Binder design against the copper chaperone PCu(A)C

The target is the copper chaperone PCu(A)C from Luteimonas, possibly a single domain of it.

Target sequence: MRRLLLCSALSLGILPAFAADRWEVQATLRHDGAVFANPSLVVRNGAPAVVEVSGEAGFRLELTVTDAPDGAVRVATQLQSVHGDAAPVLVTMPGDTAEVRIGALGMDLVVTPAMDRG

Starting binder sequence: MKYTLKLSAEGQEIVREELSMKREGNTLTVSARAEFEDGEILPLKLTMPVKDGDDITVTVSLSQ

All structures and outcomes here are computed predictions, and none has been checked by experiment.

Q: What does L44W do to the starting binder?

A: Predicted binding is weaker. L44, in the binder's fourth strand, rests against target L41, whereas the tryptophan variant cannot be placed on the target with any confidence. The double ring may be too bulky for this spot. The starting design remains the incumbent, the best so far.

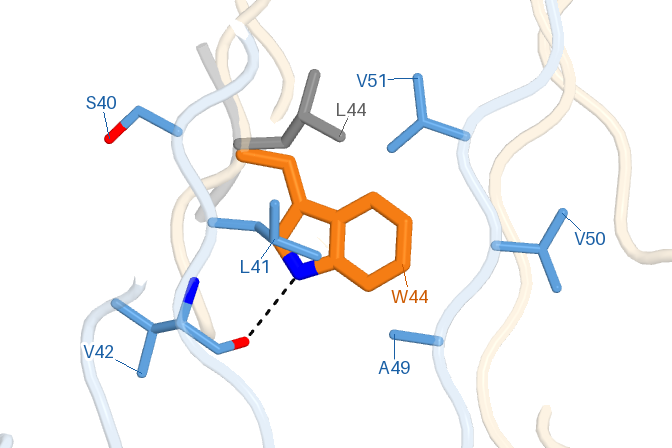
L44W near target L41, V42 and V51, with the old side chain in gray, the new one in orange and the target's residues in blue. These views use one predicted model apiece and draw its polar contacts as dashes; the discussion ignores those that don't recur across predictions.

Q: How does L44F/T59S compare with the start?

A: Computed binding goes up, and both substitutions are carried forward. F44 keeps the leucine's contact with target L41 and also reaches V51, while S59, in the fifth strand, keeps the threonine's backbone hydrogen bond to target E52. Binder M48 loses touch with target A37. A phenyl ring plausibly suits the nonpolar L41 and V51, but this step alone cannot divide the credit between the substitutions.

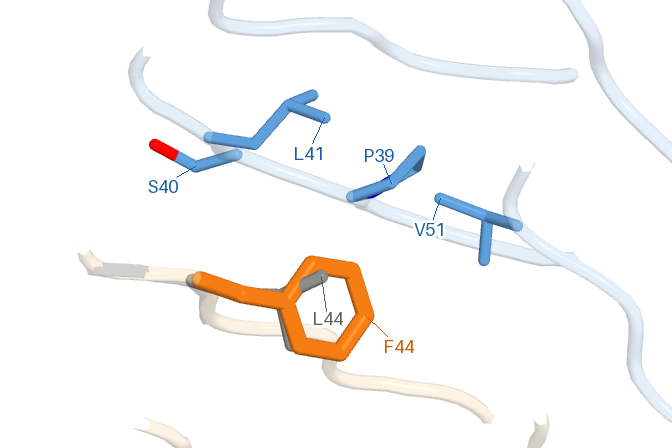
L44F with target P39, S40, L41 and V51.

Q: What happens with I56Y?

A: The predicted effect is negative, so I56 stays. In the fifth strand, the isoleucine only grazes target V53 and S54. Tyrosine settles against V53, and binder M48 regains target A37. These added contacts do not explain the loss, though the large ring may be awkward to accommodate.

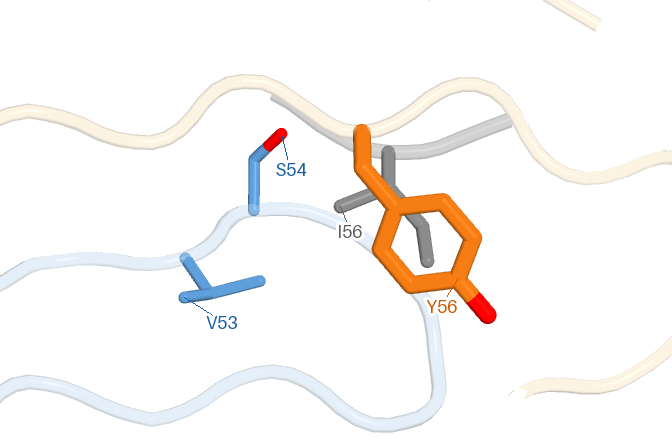
I56Y beside target V53 and S54.

Q: And Q12N, in a binder loop?

A: Predicted binding is about the same, and the incumbent stands. Glutamine and the shorter asparagine both just brush target R44, so the length of this amide side chain seems to matter little.

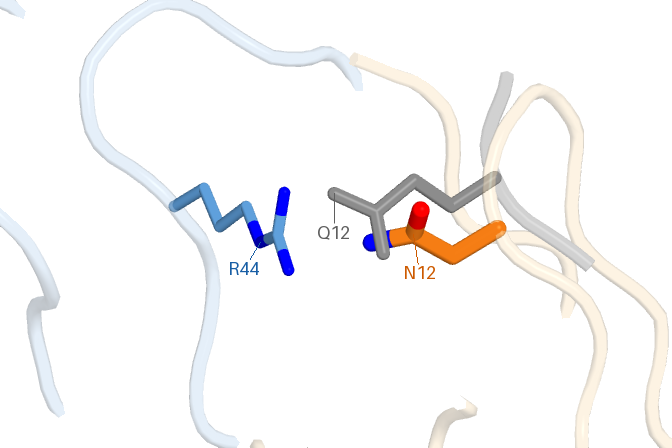
Q12N near target R44.

Q: What comes of P49Y?

A: Computed binding goes down, and the proline is kept. P49, in the fourth strand, lies against target F36. Tyrosine trades that packing for a backbone hydrogen bond with the same residue, and binder M48 picks up target A37 and A57. The proline's fit against the aromatic ring, or its rigidity, may be worth more than these gains.

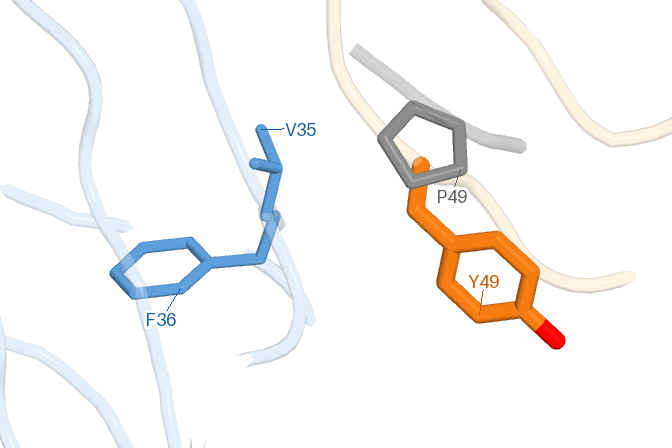
P49Y with target V35 and F36.

Q: How does P43L fare, earlier in the same strand?

A: Predicted binding is stronger, and this becomes the incumbent. Proline and leucine both pack against target V42 and form a backbone hydrogen bond with it. Elsewhere, binder D38 loses its salt bridge to target R44, and binder E40 loses its salt bridge and packing with target R22. The contacts do not account for the gain, but a longer side chain may cover V42 better.

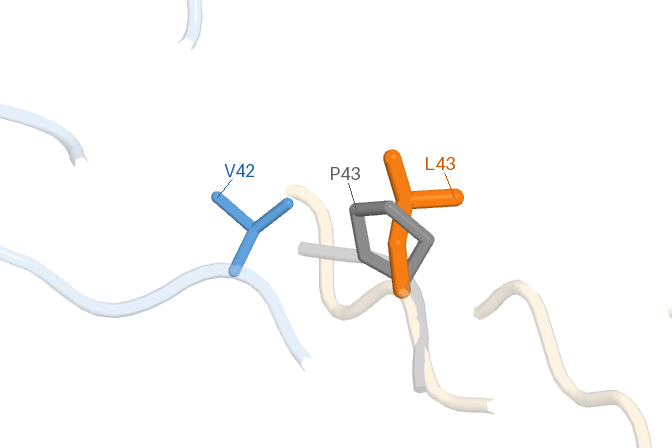
P43L beside target V42.

Q: What if that position is changed again, with L43A?

A: The predicted effect is negative, and L43 is retained. Alanine still touches target V42 and keeps the backbone bond, and binder L42 gains a contact with target V43. A methyl group offers much less surface than leucine, which suggests that reach matters at position 43.

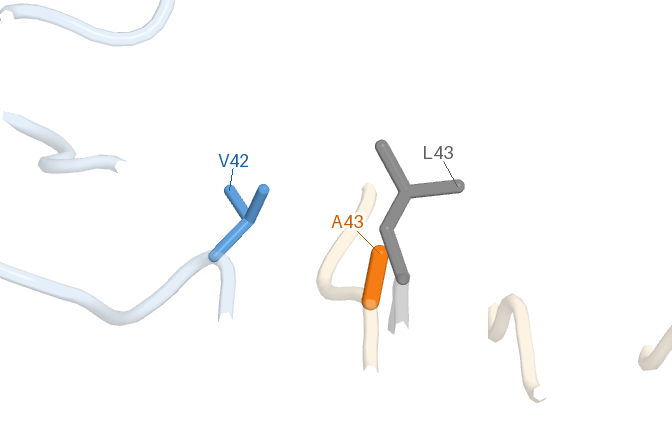
L43A beside target V42.

Q: What does L62M do in the fifth strand?

A: Computed binding falls, leaving the incumbent in place. L62 is in light contact with target V42, P48 and A49. Methionine extends this to V43 and R44 without packing firmly on any of them. Its extra flexibility may carry a cost that such glancing contacts cannot repay.

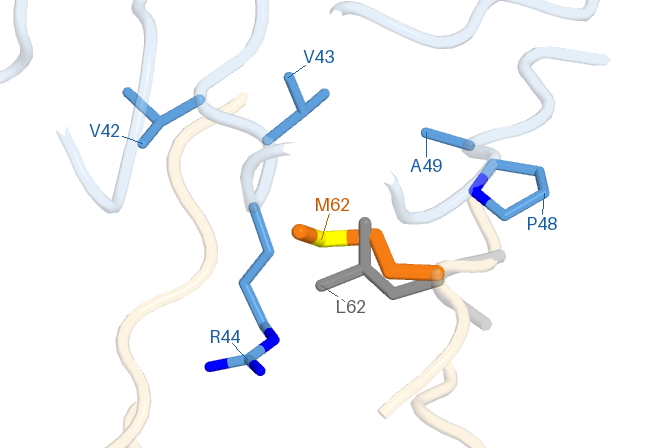
L62M among target V42, V43, R44, P48 and A49.

Q: What about M1S, at the binder's N-terminus?

A: The predicted effect is positive, and S1 is carried forward. Neither methionine nor serine makes lasting contact with the target, so the interface offers no explanation. A small polar residue may simply suit the loose end of the chain.

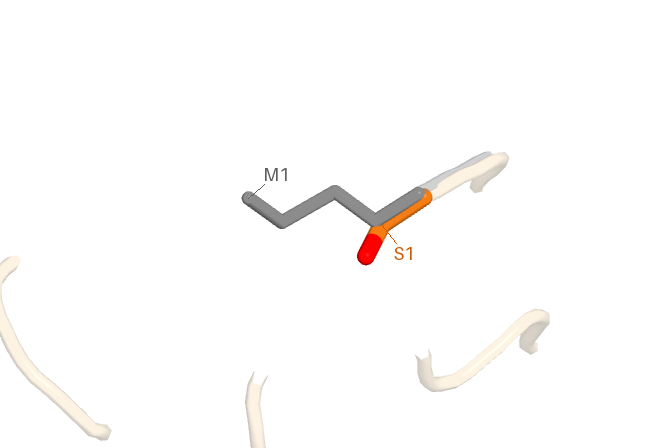
M1S, with no target residue near enough to be drawn.

Q: What follows from L19T?

A: Computed binding rises, making this the incumbent. Position 19, in the binder's second strand, has no persistent target contact as either residue. Elsewhere, binder Q64 gains a hydrogen bond to target R44 involving the backbone. Threonine is generally comfortable in strands, so the benefit may come indirectly through the binder's fold.

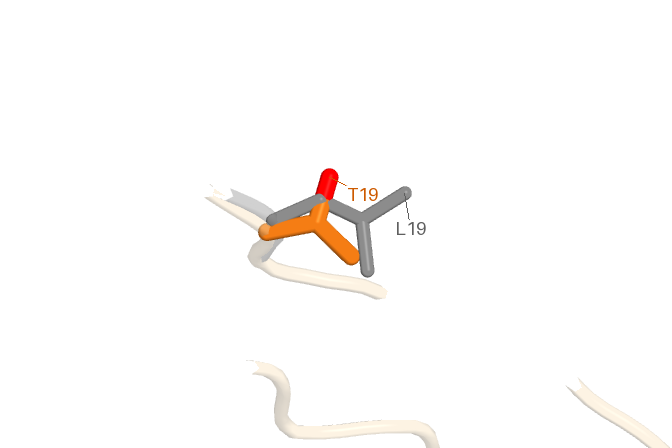
L19T, with no target residue within drawing range.

Q: How does I56T compare?

A: Predicted binding is essentially unchanged, and I56 stays. Threonine skims target V53 and S54 just as isoleucine does. Binder M48 gains target A37, while binder K51 loses a salt bridge to target E56. Set beside the tyrosine result, this suggests that a compact, branched shape matters more here than hydrophobicity.

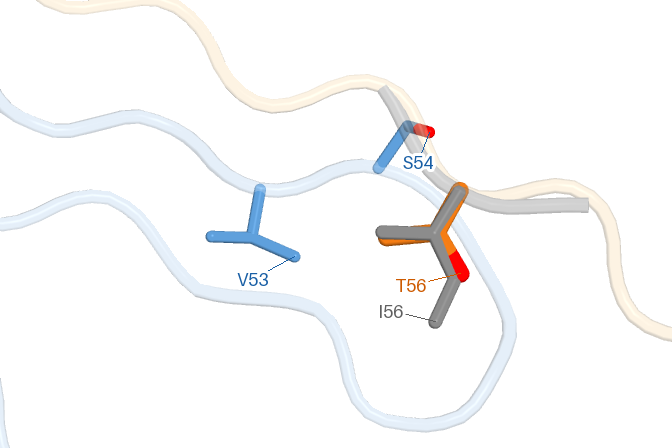
I56T beside target V53 and S54.

Q: What is the result of Q64D, at the C-terminus?

A: The predicted effect is neutral, so Q64 is kept. Aspartate preserves the hydrogen bond to target R44, which involves the backbone and may depend little on the side chain. The salt bridge from binder K51 to target E56 is lost. A negative charge near the arginine brings no evident net benefit.

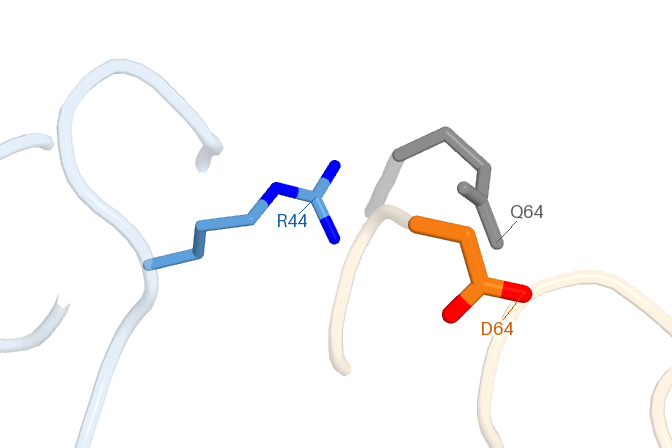
Q64D near target R44.

Q: What happens with V58K?

A: Predicted binding is far weaker, and the substitution is dropped. V58, in the fifth strand, packs against target V53, but with lysine no reliable bound arrangement emerges. The likely cause is a long, charged side chain forced into a nonpolar contact, where it would have to shed water with nothing to compensate.

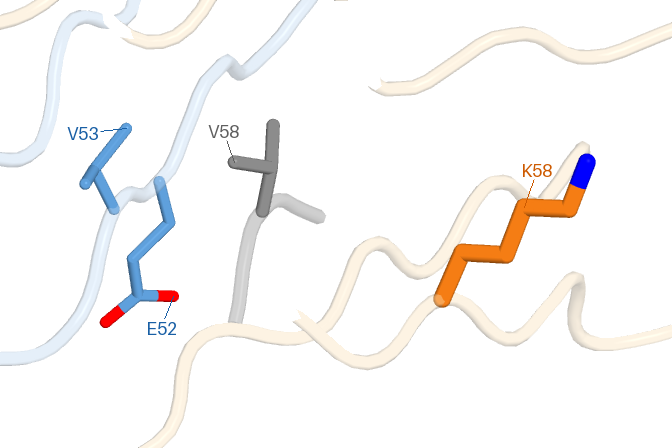
V58K, laid onto the earlier design's pose, with target E52 and V53.

Q: What does the reversion S59T show?

A: Computed binding holds about level, and S59 stays. Both residues make the backbone hydrogen bond with target E52, although binder Q64 loses its bond to target R44 in the variant. Since the two are interchangeable in this background, the earlier gain from L44F/T59S probably comes from the phenylalanine.

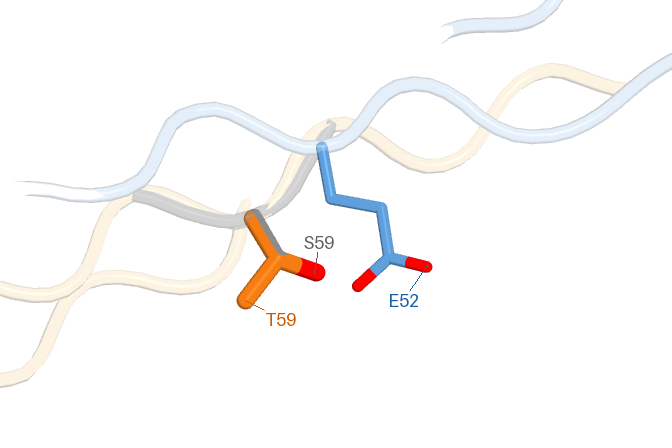
S59T beside target E52.

Q: How does L46M fare?

A: There is no clear change in predicted binding, and the incumbent stands. L46, in the fourth strand, sits against target P39. Methionine keeps that contact and spreads to N38, V53 and F59. The site apparently has room for either nonpolar side chain, and touching more residues is not in itself an advantage.

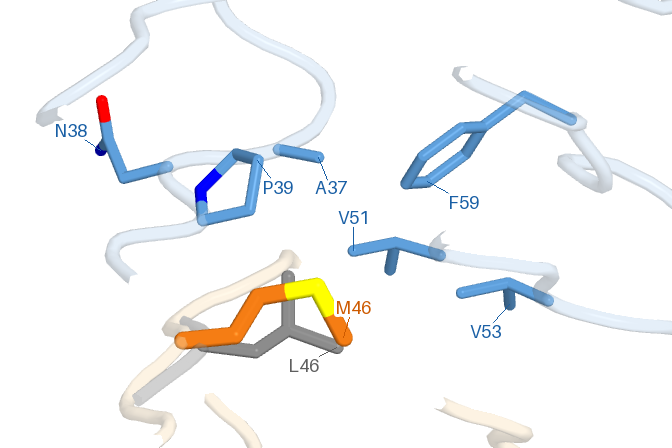
L46M among target A37, N38, P39, V51, V53 and F59.

Q: And Q64E?

A: Computed binding stays much the same, so glutamine remains. Glutamate gives up the hydrogen bond to target R44 and only brushes A47. Meanwhile, binder D54 is no longer close to the like charge of target E56. These changes may offset each other, or both may be minor.

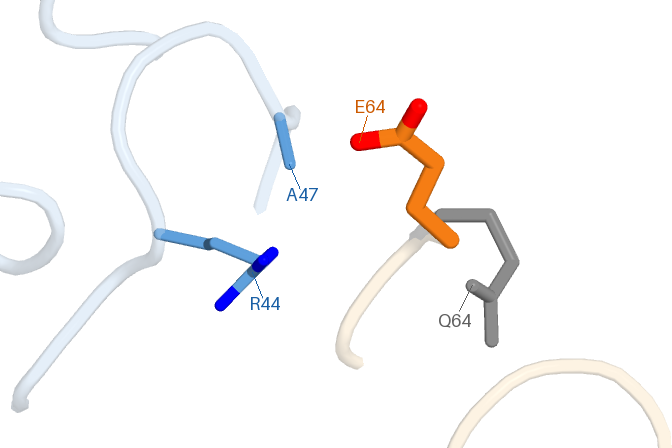
Q64E with target R44 and A47.

Q: What does R33N/S59N do?

A: The predicted effect is neutral, and neither substitution is adopted. Position 33, in the binder's third strand, makes no sustained target contact before or after. N59 keeps the backbone bond to target E52, and binder F44 recovers a contact with target L41 that has lapsed in the incumbent. Position 59 seems to contribute mainly through its backbone.

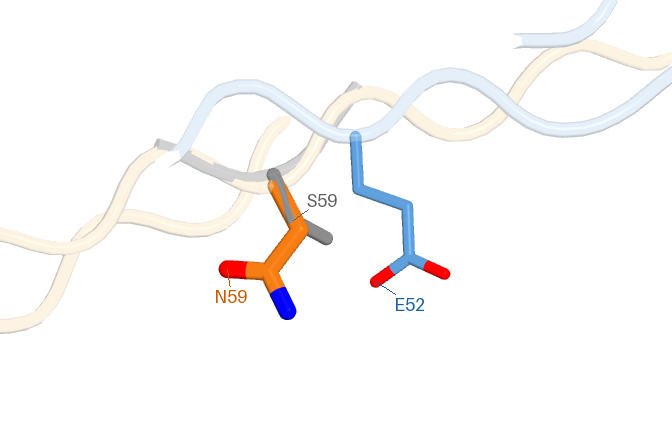
S59N beside target E52.

Q: What comes of F44H?

A: Computed binding drops sharply, and F44 is kept. Phenylalanine packs on target V51, whereas histidine leaves it, hydrogen-bonds to target E24, and makes both packing and a backbone bond with S40. Binder E40 regains its salt bridge and packing with target R22, and binder L42 gains target V42. However, binder L43 comes off V42, and binder S63 and Q64 lose hydrogen bonds to target P48 and R44, respectively. The polar ring seems a poor substitute at a nonpolar patch, and may unsettle the interface around it.

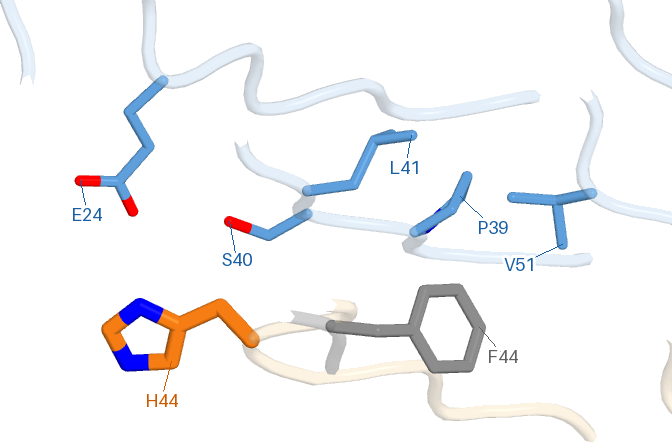
F44H with target E24, P39, S40, L41 and V51.

Q: How does L43E compare?

A: Predicted binding is about equal, so L43 stays. Glutamate keeps both the backbone bond and the packing with target V42, and binder F44 regains target L41. Its methylene groups may cover the valine much as leucine does. With proline and alanine both predicted to be weaker than leucine, length appears to count for more here than a nonpolar tip.

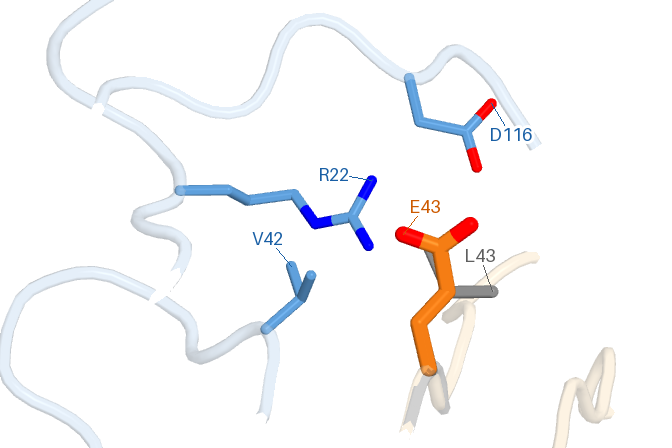
L43E with target R22, V42 and D116.

Q: Which design is best overall?

A: It is the incumbent carrying M1S/L19T/P43L/L44F/T59S. Its predicted binding is far stronger than that of the start, and its interface is modelled with confidence.

Final binder sequence: SKYTLKLSAEGQEIVREETSMKREGNTLTVSARAEFEDGEILLFKLTMPVKDGDDITVSVSLSQ

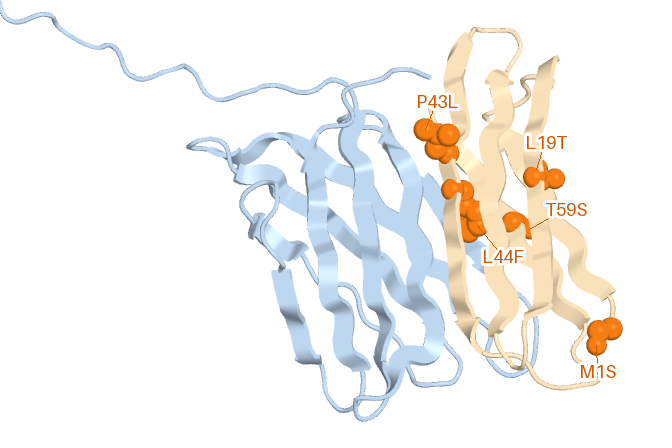
The whole final complex, with the target in pale blue, the binder in pale orange and the side chains that differ from the start as orange spheres.

Q: What does this target want from a binder?

A: The predictions favor a binder that pairs its strands with the target's, backbone to backbone. Binder positions 43, 45 and 47 bond to target V42, S40 and N38, while 57, 59, 61 and 63 bond to S54, E52, V50 and P48. Position 59 accepts serine, threonine or asparagine.

Alongside these bonds, the predictions favor well-fitted nonpolar side chains: phenylalanine at 44 against target V51, valine at 58 against V53, leucine or methionine at 46 against P39, and proline at 49 against F36. Binder M48 also packs on target V53, though it is never varied. Position 43 prefers a side chain long enough to cover target V42, either leucine or glutamate, and position 56 a compact isoleucine or threonine. Away from the interface, S1 and T19 are favored for reasons that remain uncertain.

Salt bridges from binder E40 to target R44 and binder K51 to target E56 are present in the final model, but the latter can be lost with little predicted effect, and an acid at position 64 adds nothing evident. The substitutions predicted to cost most are lysine at 58 and histidine at 44, both of which put polar groups at nonpolar contacts. The predictions also argue against tryptophan at 44, tyrosine at 49 or 56, alanine at 43 and methionine at 62.